Side-chain replacements in a minibinder against an SseB domain protein

The starting design is a 77-residue minibinder, modelled against a bacterial SseB N-terminal domain-containing protein, of which the sequence shown may be a single domain. All structures here are predicted, and every verdict on binding is computed from them rather than measured.

Target sequence: MNPSGIAAPTAEEAREQIETLVGYEAARRNDAWRMTFFENLRVAGPYALRTVAAEDSPNGFPYQVIIVKEIGEASATLWFDDVLDRALSAGAGLAVYAALGARSPEFLASYGDLVGVRAWGHLIITRLQSAVETPTSAEAIEFEVTSPLEVGLPEVALHRIAAHMRAQLGVAAPRLLSARQRGQIGWDLVVDLDRQAFEGESRFLDALSSIKWFVPAETAVMANPFAADAPVPWFISEEA

Starting design: GERVAVAVKVEDDELVFTFVVTEDDGRRRLFLTRVSRRDRRVRLRFRDGDDRYEVTVDFEYDRRRDDVDYDWDYRRL

Here is the predicted structure of the unmutated complex.
Amino acid sequence: MNPSGIAAPTAEEAREQIETLVGYEAARRNDAWRMTFFENLRVAGPYALRTVAAEDSPNGFPYQVIIVKEIGEASATLWFDDVLDRALSAGAGLAVYAALGARSPEFLASYGDLVGVRAWGHLIITRLQSAVETPTSAEAIEFEVTSPLEVGLPEVALHRIAAHMRAQLGVAAPRLLSARQRGQIGWDLVVDLDRQAFEGESRFLDALSSIKWFVPAETAVMANPFAADAPVPWFISEEA
Amino acid sequence: GERVAVAVKVEDDELVFTFVVTEDDGRRRLFLTRVSRRDRRVRLRFRDGDDRYEVTVDFEYDRRRDDVDYDWDYRRL
């Protein structure tokens, strides 16, 4: 990373950095490595994109695919903004492989990661933070609630989450809400999942985890802690 | 609409009350309180600007229906 802003790297320099970064052993691929990898992806190019469908991916979600050895080749025509647009339009993440035939990607970004990139201009890696002020044992836990649209999640992302809940999690009428506890800086996404509809805790937790793939890293996903008929501003998808 | 609404769900050995307070600007504050199924009353006190309010819920858990009969009201303190 250029800390001073003296000069941004050229596309060729960014490609060379990516090639260097894929040479790192796994133990050295920390958050700084991930951030640097992505920052170079934003500058490198041009790209040729391939795809991998959900059923063929290592984690069951669809990805647009970059092959490192194909970056900058004569047939590559897409720049990063085009890559981002295509992945978001497809409801897909981004996977980077070192070479054709590689068994594992060098880098993965979920659809939710890309939503965050569109919204904030960089990849968010920061773990969930919050100094949540918990009342004494006898006091109520206070939340502020609002529609997810009011806190900056794109409507199309909310529709994709609802579609996933309907198609993959068996939820007939998906509902989404944004909430934060007193003292919390960011907003959590509350998803209206009924624990009793799942066969055991493990399957329920897997369902919650699958929704996380659709939101930026800083957005926690939580099951609905409120009474089902509480009059709150649920987002309800109309594009069924 | 109503300034205060109360809803409840049964969760394991507890009752979870959700109090929804709608502020003048339309924002919603939710208060989540857990009580024993054996209790008969729960109270929530909250502030809205310079005013203080108290919501009182009288309730009884019905084991046969796995449900809660309840009434509530609120008052300015």

The binder lays its third strand antiparallel to the target strand running from I141 to V145. Binder R28, L30 and L32 form backbone hydrogen bonds with target V145, F143 and I141, respectively. On the strand's other face, binder R27 and R29 form salt bridges with target E144 and E142, while binder F31 rests on A140 and E142. The binder's first and second strands meet a target loop spanning N224 to P233, through A5, A7, K9, T18 and V20.

Each variant is built on the incumbent, the best design so far, and compared with it. Replacements always refer to the binder.

1. Problem: Is the A7->S + T18->F + R28->F variant expected to bind less well than the incumbent? Solution: Yes, much weaker binding is predicted. In the incumbent, binder A7 touches target A230, T18 lies against F226 and hydrogen-bonds to the A227 backbone, and R28 hydrogen-bonds to the backbones of V145 and P231. The variant cannot be placed reliably on the target. The new rings may crowd the loop, but no single replacement can be blamed.

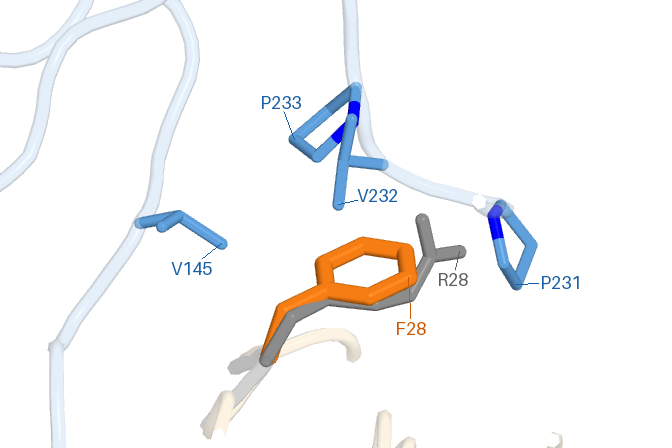
R28->F near target V145, P231, V232 and P233, with the old side chain gray, the new one orange and the target's residues blue. Here and below, any dashes link polar atoms that lie close in one sampled model; the discussion ignores those that don't recur across predictions.

2. Problem: K9->V: keep or toss, binding-wise? Solution: Toss; predicted binding worsens. From the first strand, binder K9 hydrogen-bonds to the backbone of target N224 and leans on F226 and A227. Valine retains only the A227 contact. It is short and has no polar tip, which suggests that reach and hydrogen bonding are useful here.

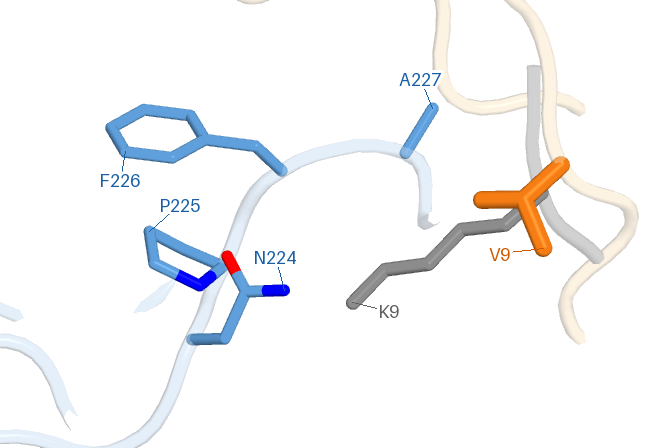
K9->V beside target N224, P225, F226 and A227.

3. Problem: Is the L30->R variant predicted to be a poorer binder than the incumbent? Solution: Yes, it is predicted to be far poorer. Binder L30 sits in the middle of the paired strand, its side chain among target V145, F226 and V232. With arginine, no dependable pose emerges. The likely reason is that a long, charged group suits this nonpolar patch badly.

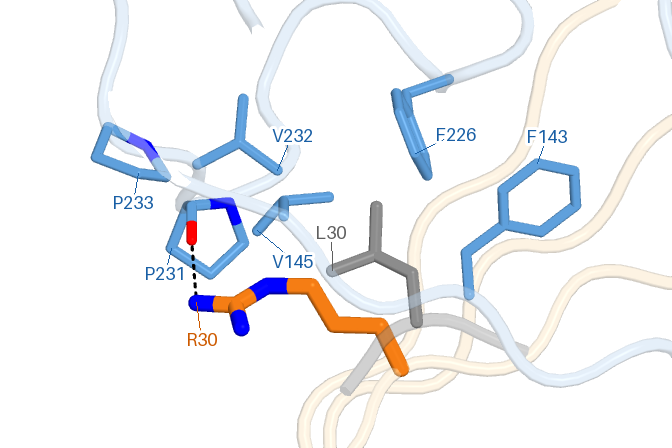
L30->R with target F143, V145, F226 and V232.

4. Problem: Would the L30->E variant be preferred over the incumbent for engaging the target? Solution: No, the incumbent is predicted to bind much better. Glutamate also leaves the binder without a convincing placement, in contrast to leucine's fit against target V145 and F226. Since both charges fare badly, the trouble is probably the cost of burying a charge of either sign.

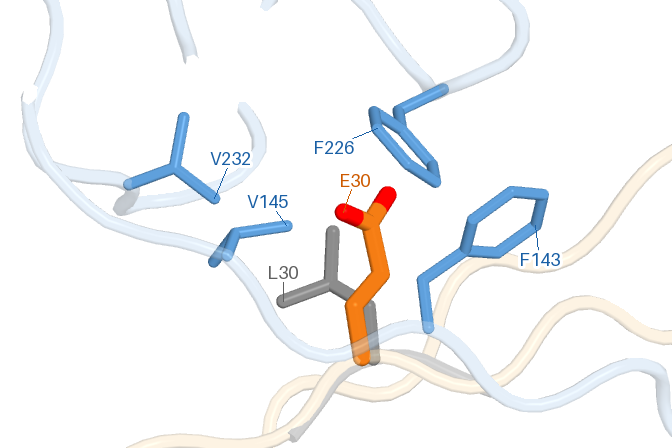
L30->E laid onto the earlier design's pose, with target F143, V145, F226 and V232.

5. Problem: If the R28->L + L30->F + F31->Y variant were made, would it be expected to lose grip on the target? Solution: Yes, its modelled grip would loosen sharply. All three positions lie on the pairing strand, where binder R28 and L30 bond to target V145 and F143, and F31 covers A140 and E142. The variant's position is too uncertain to read new contacts. Phenylalanine may be too bulky at 30, although its effect cannot be separated from the others.

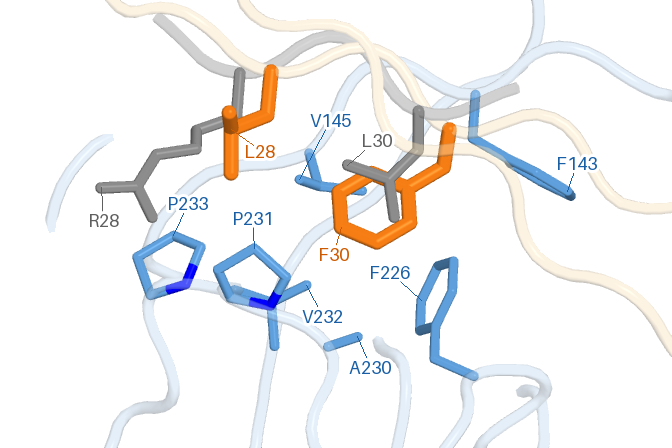
L30->F and R28->L near target F143, V145, F226 and P231 to P233.

6. Problem: Is weaker binding predicted for A5->H + R29->K + L32->F than for the incumbent? Solution: Yes, far weaker binding is expected. Binder A5 normally touches target P231, R29 pairs with E142, and L32 nestles against F143, P225 and F226. No trustworthy complex is found for the variant. Lysine preserves the charge, so crowding by histidine or phenylalanine is a plausible, untested explanation.

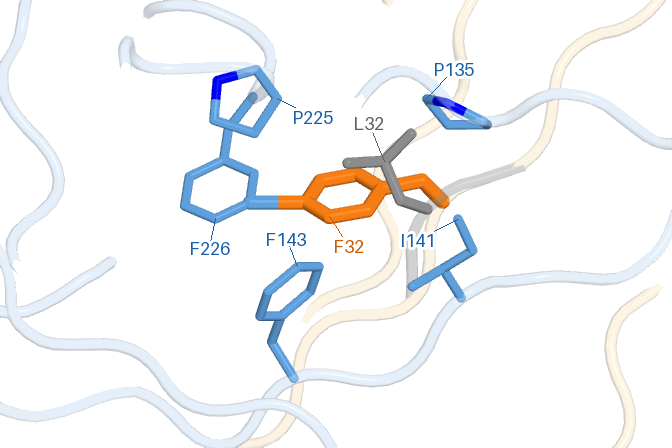
L32->F among target P135, I141, F143, P225 and F226.

7. Problem: T18->W + R28->W + F31->H: keep or toss? Solution: Toss; computed binding falls steeply. The variant has no well-defined pose to compare with the incumbent's, where binder T18 meets target F226 and A227, R28 meets V145 and P231, and F31 meets A140 and E142. As in variant 1, large rings arrive at 18 and 28 together, so either site could be short of room, and histidine may contribute too.

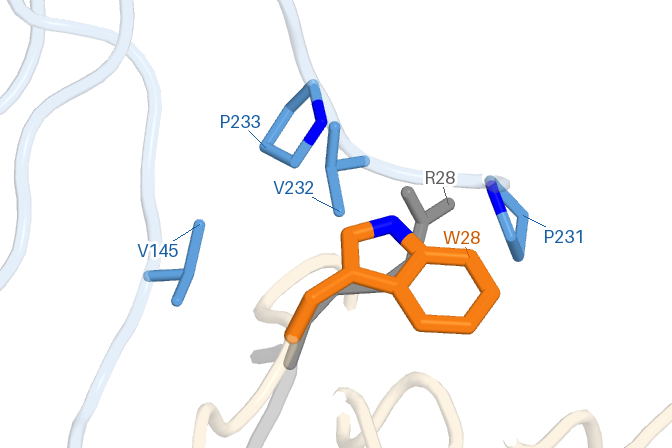
R28->W next to target V145, P231, V232 and P233.

8. Problem: Is V20->I + R28->E + F31->Y modelled as a poorer binder than the incumbent? Solution: Yes, much poorer in the prediction. Binder I20 adds target A230 to the existing P231 contact. E28 maintains the backbone pairing with V145 but loses arginine's hydrogen bond to P231, and Y31 stays on E142 while leaving A140. An extra negative charge near this acidic strand may be unfavorable, though it is not tested alone.

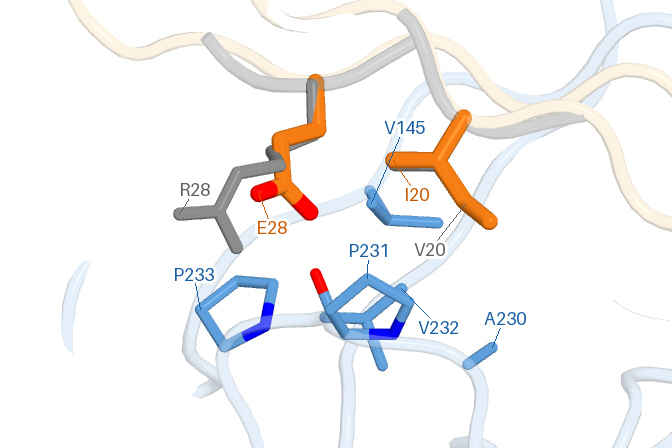
R28->E and V20->I with target V145, A230, P231, V232 and P233.

9. Problem: Would the R28->I variant be preferred over the incumbent for engaging the target? Solution: Yes, it is predicted to bind better, and it becomes the incumbent. Binder I28 preserves the backbone bond to target V145 and trades the hydrogen bond to P231 for nonpolar contact with V145 and P233. Target A230 now touches binder V20 instead of A7. Isoleucine probably suits both the greasy surface and the strand, since side chains branched at the beta carbon favor an extended backbone. Earlier hydrophobic residues at 28 came with other replacements, so their own effects remain unknown.

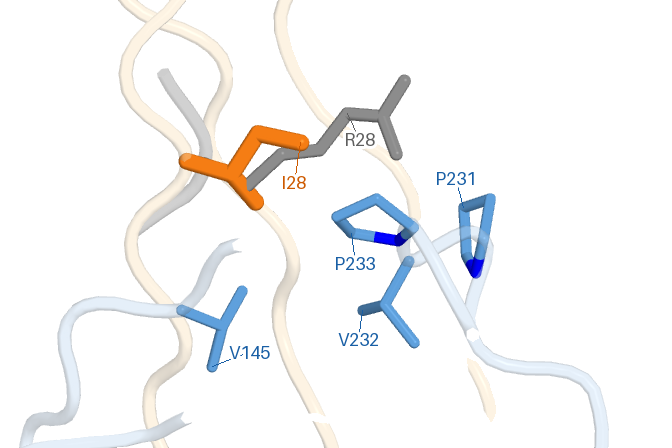
R28->I beside target V145, P231, V232 and P233.

10. Problem: If V16->S were made, would the binder be expected to lose grip on the target? Solution: Yes, the predicted grip would loosen greatly. Binder V16, on the second strand, only grazes target P225, yet the serine variant has no reliable pose. So slight a contact does not explain the result. Valine may instead support the binder's own sheet.

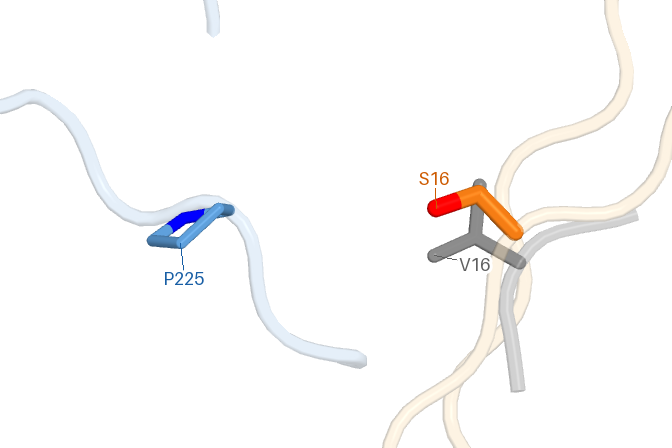
V16->S laid onto the earlier design's pose, near target P225.

11. Problem: Would K9->R + D12->E + L30->Y be expected to bind less well than the incumbent? Solution: Yes, a large drop is predicted. Binder R9 still touches target A227 and exchanges packing against F226 for a hydrogen bond to its backbone. In a binder loop, E12 loses a marginal contact with target Q196. Y30 retains F143, V145 and V232 but leaves F226. Binder I28 also loses its backbone bond to V145, while A5 and V20 lose P231 and A230, respectively. Tyrosine may be prying the strands apart, but that is an inference from a combined change.

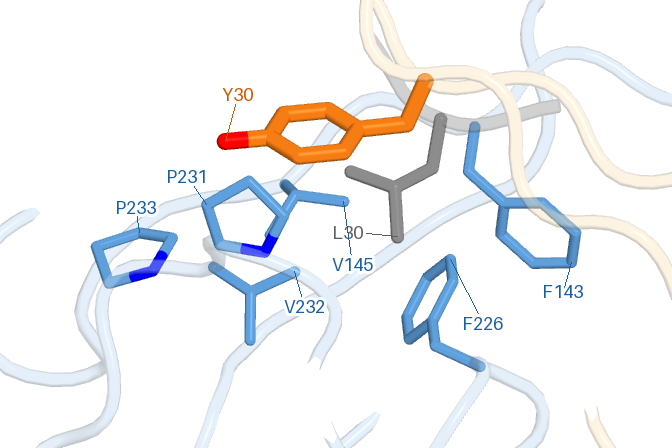
L30->Y with target F143, V145, F226 and V232.

12. Problem: K9->Q + L30->V + E60->D: keep or toss, binding-wise? Solution: Keep; predicted binding improves, making this the incumbent, with I28 retained. Binder Q9 gives up packing against target F226 but hydrogen-bonds to the backbones of P225 and A227. V30 lets go of V232 while holding V145, F226 and the backbone bond to F143. Position 60, on the fifth strand, has no lasting target contact before or after. The salt bridge from binder R27 to target E144, absent in the previous incumbent, returns, while binder V20 and T33 lose A230 and A140, respectively. Glutamine's amide and valine's compact shape both seem suitable, but the credit belongs to the set.

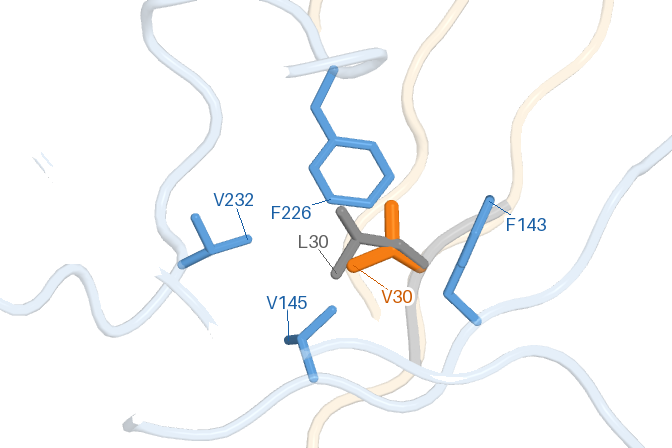
L30->V among target F143, V145, F226 and V232.

13. Problem: Is the R27->E variant predicted to be a poorer binder than the incumbent? Solution: Yes, it is expected to be far poorer. Binder R27 forms a salt bridge with target E144, and with glutamate there the model finds no credible placement. Reversing the charge likely turns attraction into repulsion just where the strands must meet.

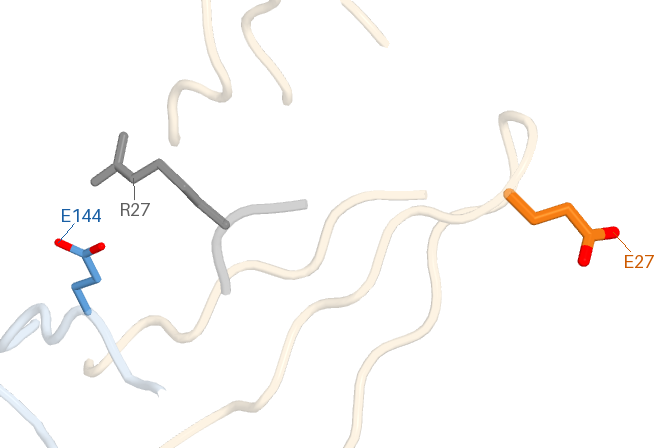
R27->E laid onto the earlier design's pose, with target E144.

14. Problem: Would V8->N + L32->Y + R34->Q be preferred over the incumbent? Solution: No, the incumbent is predicted to bind far better. Binder Y32 keeps leucine's contacts, reaches target V132 and P135, and hydrogen-bonds to the E133 backbone. Q34 touches P135, where arginine had no stable partner, and N8 brushes D229 as well as A227. Binder A7 and T33 regain A230 and A140, and a Q9 hydrogen bond shifts from A227 to A228. These mostly added contacts do not explain the decline. Asparagine might weaken the first strand, or tyrosine might strain the fit.

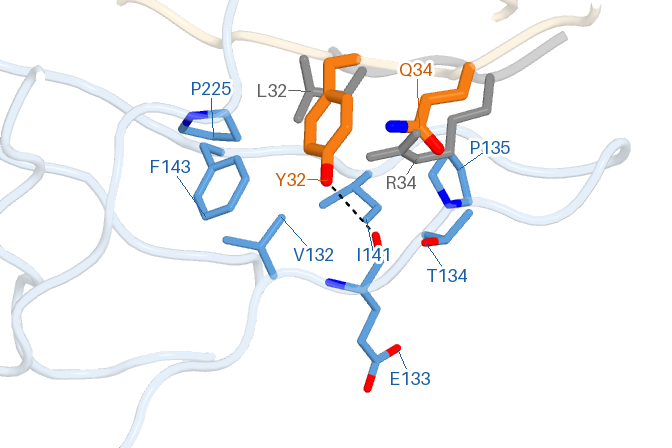
L32->Y and R34->Q with target V132 to P135, I141, F143 and P225.

15. Problem: If I28->R + V30->L + T33->V were made, would the binder be expected to lose grip? Solution: Yes, its modelled grip would slacken considerably. Binder R28 recovers the hydrogen bond to target P231 but gives up packing on V145 and P233. L30 regains V232 as binder V20 loses it, and V33 settles on A140, which threonine only skims. The result agrees with the advantage of isoleucine in variant 9, although the replacements at 30 and 33 may share responsibility.

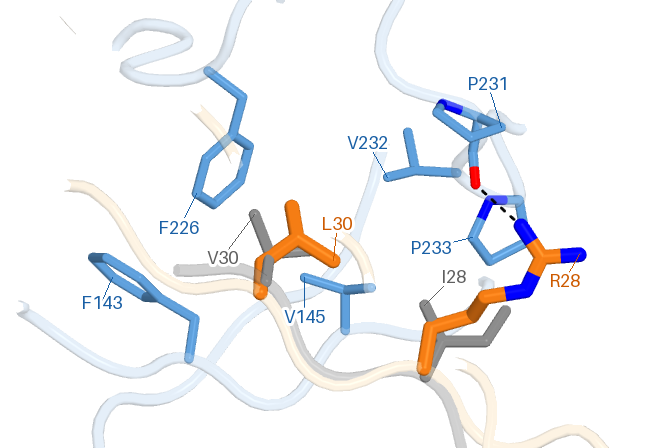
V30->L and I28->R near target F143, V145, F226 and P231 to P233.

The best design overall is variant 12, which differs from the start by K9->Q + R28->I + L30->V + E60->D. It is predicted to bind far better than the starting design, with a confidently modelled interface.

Final design: GERVAVAVQVEDDELVFTFVVTEDDGRIRVFLTRVSRRDRRVRLRFRDGDDRYEVTVDFDYDRRRDDVDYDWDYRRL

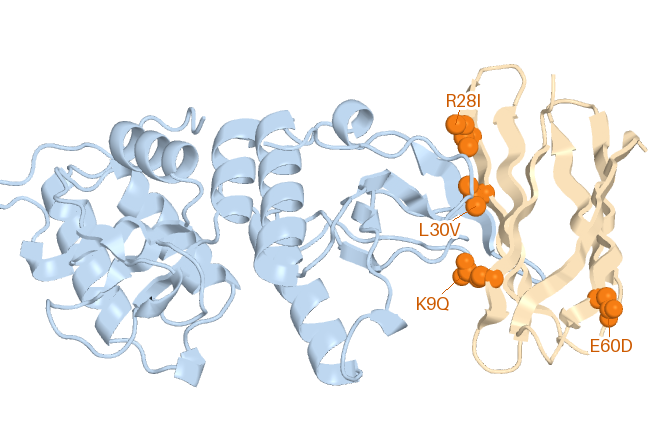
The whole final complex, with the target pale blue, the binder pale orange and the side chains that differ from the start as orange spheres.

For this target, the predictions favor a binder strand paired with target I141 to V145 and carrying modest aliphatic side chains: isoleucine at 28, valine or leucine at 30, and leucine at 32. These cover target F143, V145, P225, F226 and P233. On the strand's other face, the favored design has arginines at 27 and 29 to meet target E144 and E142, with F31 also resting on E142. Along the target loop, it uses a polar side chain at 9 that can reach the backbone, together with the small residues A5, T18 and V20.

The predictions argue against a charge at binder position 30, glutamate at 27, valine at 9 and serine at 16. Variants with new aromatic rings at 18, 28, 30 or 32 also fare badly, though always alongside other replacements, so that warning is less certain.